The target is the peptidase M15A C-terminal domain-containing protein from Candidatus Zymogenus saltonus.

Target sequence: MGNMTEDDWKRVKYFTSNEGWGDPFRMDRELIFLMDTLRGLFHHPFVIHCGYQRRPEKPKSQHNFGRAADFHIEGISFRDAVDLMLAFIGPPPRGLGAADNIGLGIYPHWNNPGFHLDTRGERARWGAVNENGRQIYVSFAAAYDKIGG

Starting minibinder sequence: MSERERRRREALEAVLRYLREDPGLSPETVEDYRETIEQAMRLLPDFDPSSEEFIRFLARFLR

Structure prediction before any mutation:
Amino acid sequence: MGNMTEDDWKRVKYFTSNEGWGDPFRMDRELIFLMDTLRGLFHHPFVIHCGYQRRPEKPKSQHNFGRAADFHIEGISFRDAVDLMLAFIGPPPRGLGAADNIGLGIYPHWNNPGFHLDTRGERARWGAVNENGRQIYVSFAAAYDKIGG
Amino acid sequence: MSERERRRREALEAVLRYLREDPGLSPETVEDYRETIEQAMRLLPDFDPSSEEFIRFLARFLR
Repeated sequence: MGNMTEDDWKRVKYFTSNEGWGDPFRMDRELIFLMDTLRGLFHHPFVIHCGYQRRPEKPKSQHNFGRAADFHIEGISFRDAVDLMLAFIGPPPRGLGAADNIGLGIYPHWNNPGFHLDTRGERARWGAVNENGRQIYVSFAAAYDKIGG
Repeated sequence: MSERERRRREALEAVLRYLREDPGLSPETVEDYRETIEQAMRLLPDFDPSSEEFIRFLARFLR
């Protein structure tokens, strides 16, 4: 699919290249247009925390390749935002348009509870919670149970 | 029932007709999508399941 170009950014409706993408021209085109579509459907702002970011200690992180973004959704509770995300990119029979190439992580204990979304080329679902001041990776379901707690 | 609620029910029926006409979808799968679309409609007061944007999303990501 490839990286975003100047012309690609002109076609994006709900984001601009000057948000928290890091290097907007290293961002994966498939990811950006997926997020633009979801943003339009959700009718709520997505606030970008990071996109392309070199992570030498985590060489498999999709952020190294611009295929991932961390963000939160404003104007709606985190639980409702997670339910919407599952409705649109979850697996059949539970999700519309199941995406077998999409990684989705939920982070209920960030200062702004939010998401990691990526186009890694395979299905991945997970969560992370804060236990004793440390971020611990858990199942999606376990993190979901910790929303609000 | 308000006129807004009537229009939203009609939008739901329109997208369900679109899904039922897809030869790649079983009736069971269409029913699962109905429940998911209804949830999205409850969570998003302005969500229109018959919109061009949503129909394109379905066509792109349904399979």

All structures and binding effects described here were predicted by computation, and none was measured.

## Candidate 1: Leu43, Leu44 and Leu62

The first candidate carried p.Leu43Ile/p.Leu44Phe/p.Leu62Phe. Binder Leu43, in helix 2, lay against target Asp80, Asp83 and Leu84, while the loop residues Leu44 and Leu62 respectively met target Phe42 and Leu84 and grazed Gly97. The combination was predicted to be detrimental to binding, and the starting design remained the current lead. No reliable binding arrangement emerged, and no single swap could be blamed.

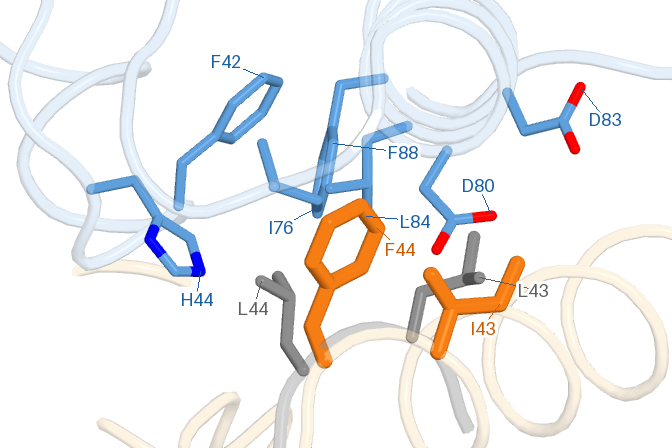
The p.Leu43Ile/p.Leu44Phe swaps are overlaid on the earlier pose near target Phe42, Asp80, Asp83 and Leu84, with old side chains gray, new ones orange and target residues blue. Dashes in these pictures mark polar contacts in a single prediction; only those that persist from model to model count as bonds in the text.

## Candidate 2: Gln39

The swap p.Gln39Leu changed a helix 2 residue that only brushed target Asp83. It improved predicted binding and was kept in the current lead. Leucine also just brushed Asp83, but binder Leu44 gained target Phe88 while binder Leu43 lost Asp83. The benefit may have been indirect, through a small shift toward nonpolar packing.

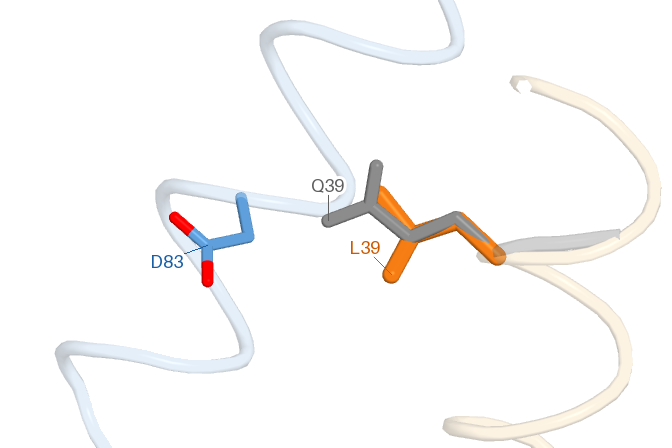
The p.Gln39Leu swap is shown with target Asp83.

## Candidate 3: Leu43, Glu53 and Arg63

In p.Leu43Tyr/p.Glu53Gly/p.Arg63Ser, the replaced residues were Leu43, against target Asp80 and Leu84, Glu53 of helix 3, against target Gly40 and Leu41, and Arg63, which had no lasting partner. Given these swaps, the binder was expected to bind far worse, and they were dropped. The complex could not be modelled with confidence. Tyrosine's bulk or glycine's tendency to loosen a helix might have contributed.

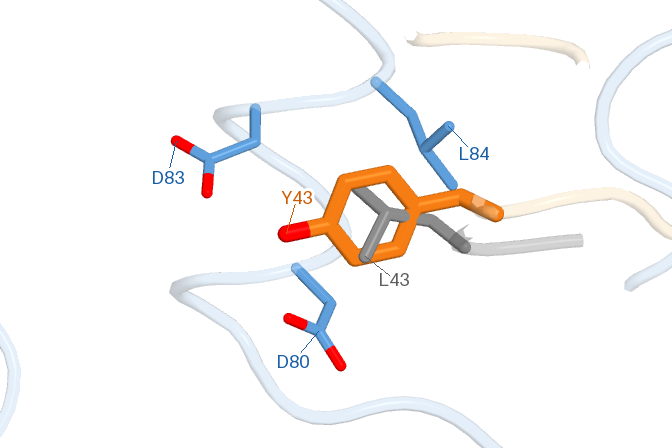
The p.Leu43Tyr swap is shown with target Asp80, Asp83 and Leu84.

## Candidate 4: Phe47

The swap p.Phe47Met replaced a loop residue whose ring rested on target Phe88. It was predicted to be highly detrimental and was rejected. No dependable pose was found, suggesting that a flexible nonpolar chain could not stand in for the rigid ring.

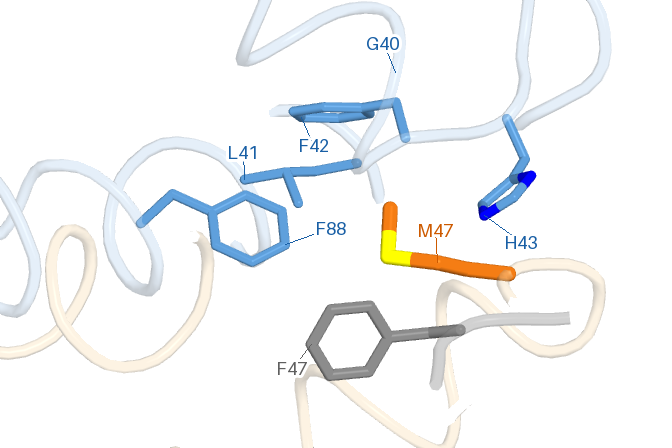
The p.Phe47Met swap is overlaid on the earlier pose near target Leu41, Phe42, His43 and Phe88.

## Candidate 5: Phe47

With p.Phe47Tyr, the same ring beside target Phe88 gained a hydroxyl. This severely impaired predicted binding, so phenylalanine stayed. The binder's placement was again uncertain. Aromatic character was apparently not enough, perhaps because the hydroxyl had no room or no polar partner.

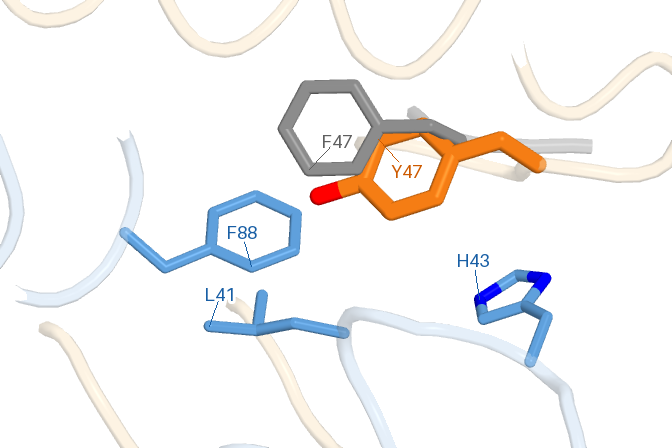
The p.Phe47Tyr swap is shown with target Leu41, His43 and Phe88.

## Candidate 6: Ala40

The swap p.Ala40Leu enlarged a helix 2 side chain that touched target Phe88. The resulting binder was expected to bind worse and was set aside. Leucine reached target Ala87 as well as Phe88, so lost contact was not the explanation. Its shape may have fitted awkwardly.

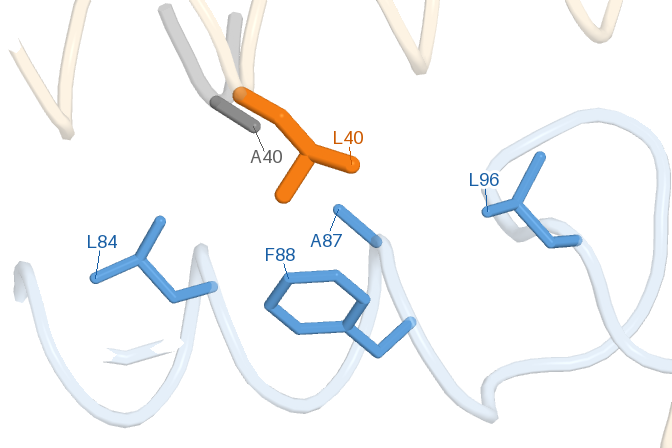
The p.Ala40Leu swap is shown with target Leu84, Ala87, Phe88 and Leu96.

## Candidate 7: Ala40

The swap p.Ala40Ile put leucine's isomer in place of the alanine facing target Phe88. It was predicted to be highly beneficial, and this candidate became the current lead. Isoleucine contacted target Leu84, Ala87 and Phe88, and binder Tyr33 gained target Pro92. Branching closer to the backbone probably let isoleucine fill this nonpolar patch in a way leucine could not.

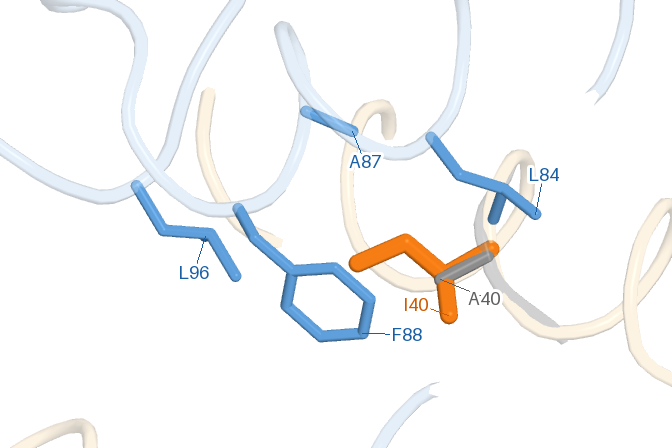
The p.Ala40Ile swap is shown with target Leu84, Ala87, Phe88 and Leu96.

## Candidate 8: Phe57

The swap p.Phe57Ile removed a helix 3 ring that spanned target Thr37, Leu41, Phe88 and Leu96. It greatly impaired predicted binding and was discarded. Isoleucine retained only Thr37 and Leu41. Binder Arg60 gained a salt bridge to target Glu30 and binder Phe61 reached target Ile89, but these apparently could not compensate for the ring's reach.

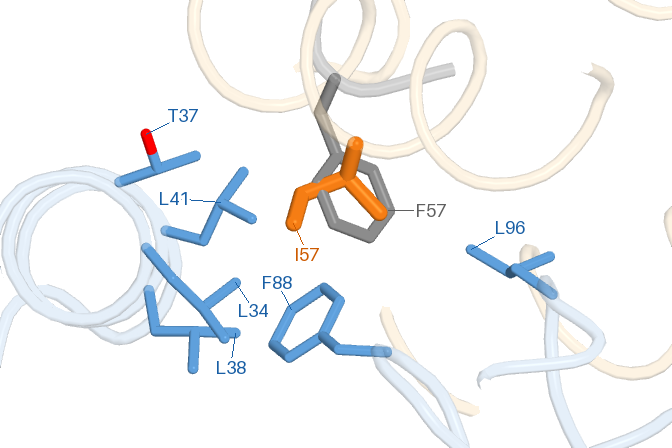
The p.Phe57Ile swap is shown with target Thr37, Leu41, Phe88 and Leu96.

## Candidate 9: Asp32, Glu53 and Phe57

This candidate combined p.Asp32Phe/p.Glu53Ile/p.Phe57Leu. Asp32, in helix 2, had touched target Pro93, Glu53 had met target Gly40 and Leu41, and Phe57 had spanned the patch just described. The binder was expected to bind far worse, and the current lead stood. Phe32 moved onto target Pro91, Pro92 and Leu96 and Ile53 added target Thr37, but Leu57 fell short of Leu96 and binder Thr36 lost target Gly95. Losing the ring at 57 was a plausible cause, though not an isolated one.

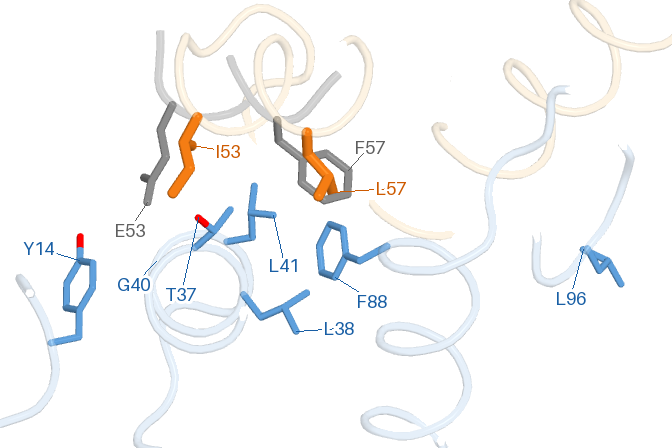
The p.Glu53Ile/p.Phe57Leu swaps are shown with target Thr37, Gly40, Leu41, Phe88 and Leu96.

## Candidate 10: Phe47

The swap p.Phe47Asp placed a carboxylate where the ring had met target Phe88. It was predicted to be highly detrimental and was not retained. No convincing complex formed in the model. Burying a charge is costly, and the methionine and tyrosine results also pointed to a need for phenylalanine's particular shape.

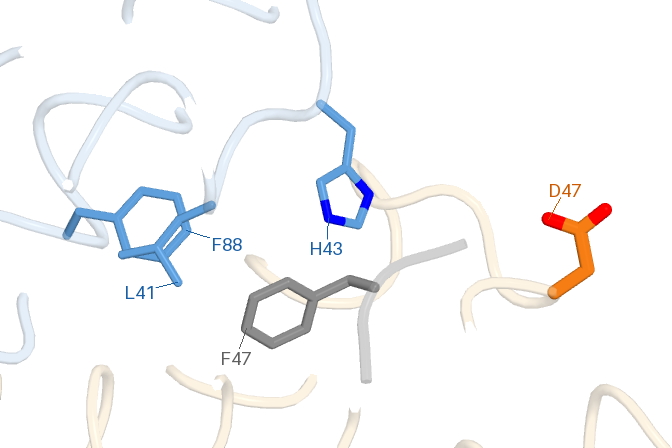
The p.Phe47Asp swap is overlaid on the earlier pose near target Leu41, His43 and Phe88.

## Candidate 11: Thr36

The swap p.Thr36Gln altered a helix 2 residue that nestled against target Ala87, Gly95 and Leu96 and hydrogen-bonded to the backbone of Pro93. It impaired predicted binding, so threonine stayed. Glutamine only skimmed target Ala87, Arg94 and Leu96, without the hydrogen bond. Binder Tyr33, Ile37 and Leu44 lost target Pro92, Leu96 and Phe88, respectively, suggesting that the longer chain eased the helix away.

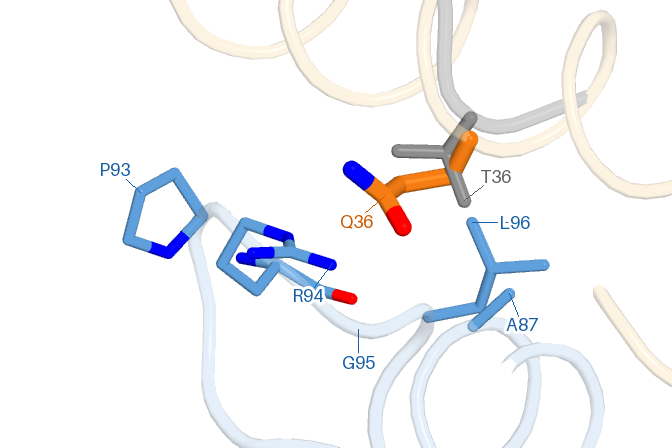
The p.Thr36Gln swap is shown with target Ala87, Pro93, Arg94, Gly95 and Leu96.

## Candidate 12: Leu39

The swap p.Leu39Asp replaced a leucine that by now lightly touched target Ala87. With it, the binder was expected to bind worse, and leucine was kept. Aspartate found no stable partner, binder Leu44 lost target Phe88, and binder Leu43 regained target Asp83. This reversed the shift seen in candidate 2, again suggesting that position 39 acted through its neighbours.

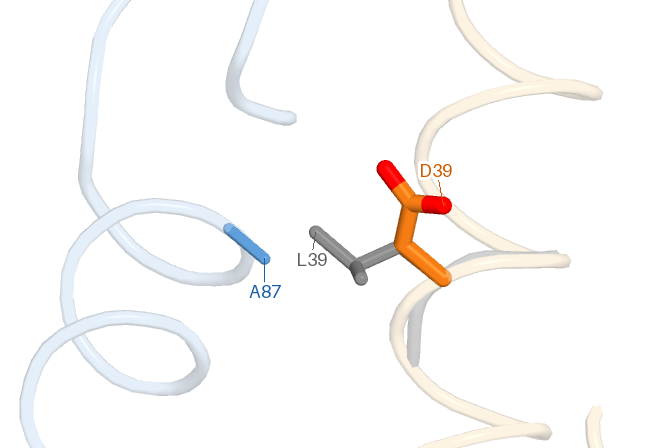
The p.Leu39Asp swap is shown with target Ala87.

## Candidate 13: Leu43, Leu44 and Glu53

The set p.Leu43Val/p.Leu44Pro/p.Glu53Ile changed residues touching, in order, target Leu84; Phe42, Leu84 and Phe88; and Gly40 and Leu41. It was predicted to be highly detrimental and was abandoned. The binder could not be placed reliably. Shorter side chains or proline's constraint on the loop may have spoiled the packing around Leu84, but the effects could not be separated.

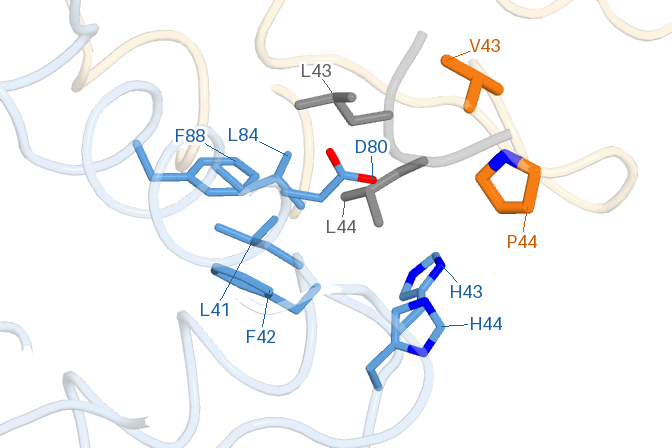
The p.Leu43Val/p.Leu44Pro swaps are overlaid on the earlier pose near target Phe42, Leu84 and Phe88.

## Candidate 14: Tyr33, Leu44 and Phe61

This candidate carried p.Tyr33His/p.Leu44Ile/p.Phe61Tyr. Tyr33, in helix 2, had rested on target Pro92 and Leu96, Leu44 on target Phe42, Leu84 and Phe88, and Phe61, in helix 3, on target Leu34. Together the swaps improved predicted binding, and all entered the current lead. His33 kept the same partners, Ile44 traded Phe88 for target His43, and Tyr61 added target Ala98. Binder Phe47 gained target Leu41, while binder Phe57 lost Leu96. These fairly conservative changes may have refined the fit, though none could be credited alone.

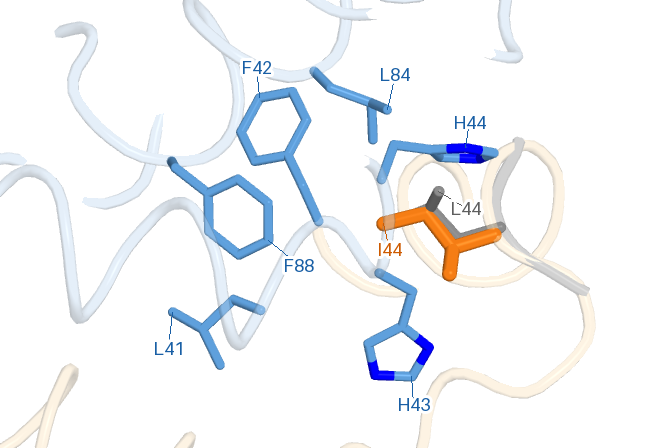
The p.Leu44Ile swap is shown with target Phe42, His43, Leu84 and Phe88.

## Candidate 15: Ser50

The swap p.Ser50Asp added a charge at a loop position with no persistent target contact. The binder was expected to bind worse, and serine stayed. Aspartate made no steady contact either. Elsewhere, contacts shuffled: binder His33 gained a hydrogen bond to the target Pro93 backbone, but binder Ile40 lost target Leu84 and binder Phe47 lost target Leu41. An altered loop may have unsettled the nonpolar packing.

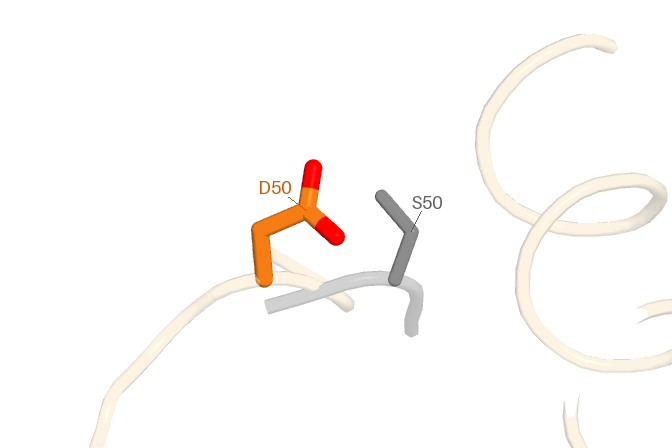
The p.Ser50Asp swap is shown with no target residue close enough to draw.

## Candidate 16: Leu62

The swap p.Leu62Ala trimmed a residue near the binder's C terminus that leaned on target Leu96. It was predicted to be roughly neutral and was not adopted. Alanine only grazed target Leu96 and Gly97, so this peripheral contact probably contributed little.

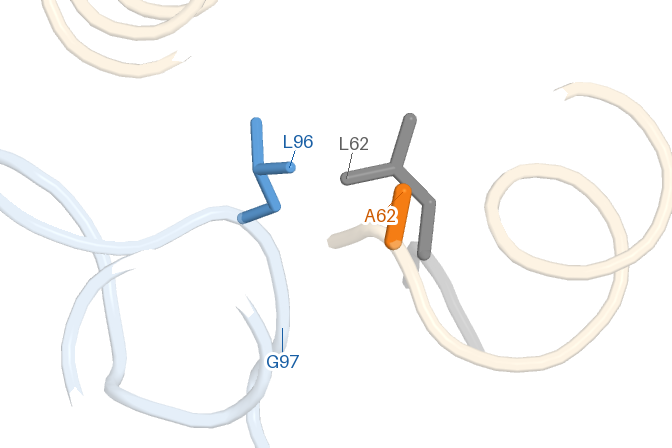
The p.Leu62Ala swap is shown with target Leu96 and Gly97.

## Candidate 17: Asp48

The swap p.Asp48Tyr changed a loop residue with no regular target partner. It severely impaired predicted binding and was rejected. No trustworthy pose remained, which direct contacts did not explain. Aspartate often stabilizes turns and may have helped position neighbouring binder Phe47.

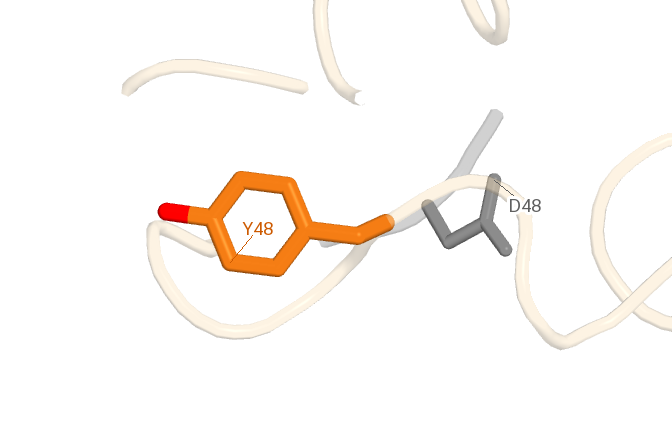
The p.Asp48Tyr swap is overlaid on the earlier pose, with no target residue close enough to draw.

## Candidate 18: Ile55

The swap p.Ile55Arg introduced a charge at a helix 3 position that did not steadily touch the target. The binder was expected to bind about the same, and the current lead was unchanged. Arginine likewise found no target partner, probably because it pointed away from the interface.

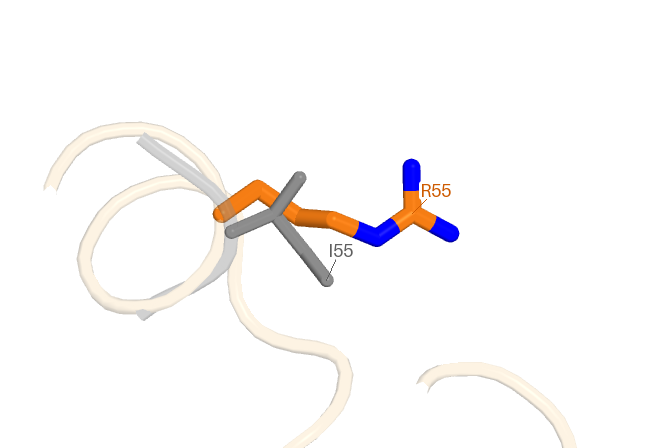
The p.Ile55Arg swap is shown with no target residue close enough to draw.

## What the target wants from a binder

The best design was candidate 14, which carried p.Tyr33His/p.Gln39Leu/p.Ala40Ile/p.Leu44Ile/p.Phe61Tyr relative to the start. Its interface was modelled with confidence, and it was predicted to bind far better than the starting design.

Final sequence: MSERERRRREALEAVLRYLREDPGLSPETVEDHRETIELIMRLIPDFDPSSEEFIRFLARYLR

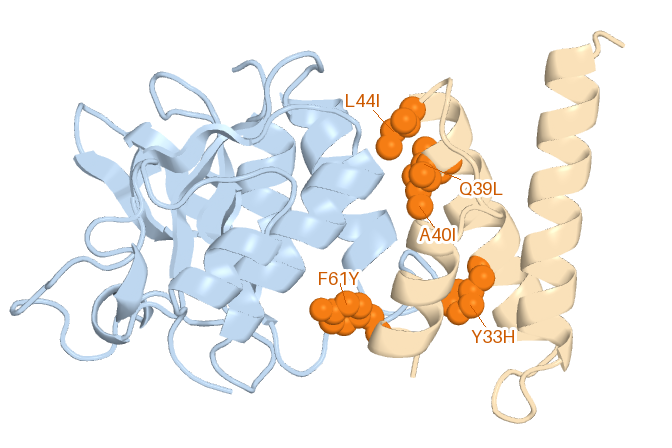
The final complex is shown with the target pale blue, the binder pale orange and side chains that differ from the start as orange spheres.

The predictions favored closely fitted nonpolar side chains over target Leu41, Leu84, Ala87, Phe88 and Leu96. On the binder, that meant isoleucine at 40, rather than alanine or leucine, and phenylalanine at 47 and 57. Binder Phe54, never varied, also covered target Leu41, Phe88 and Leu96. Compact threonine suited position 36, where it hydrogen-bonded to the target loop's backbone, at Arg94 in the final model.

Around this centre, the predictions preferred leucine at binder position 39 and supported His33, Ile44 and Tyr61 as a group. Leu43 stayed against target Leu84, although its replacements were tested only in combinations. Positions 55 and 62 tolerated the swaps tried.

The predictions argued against replacing the rings at binder positions 47 and 57, lengthening residue 36, placing aspartate at 39, or assuming that loop residues such as Asp48 and Ser50 were free to change because they lacked target contacts.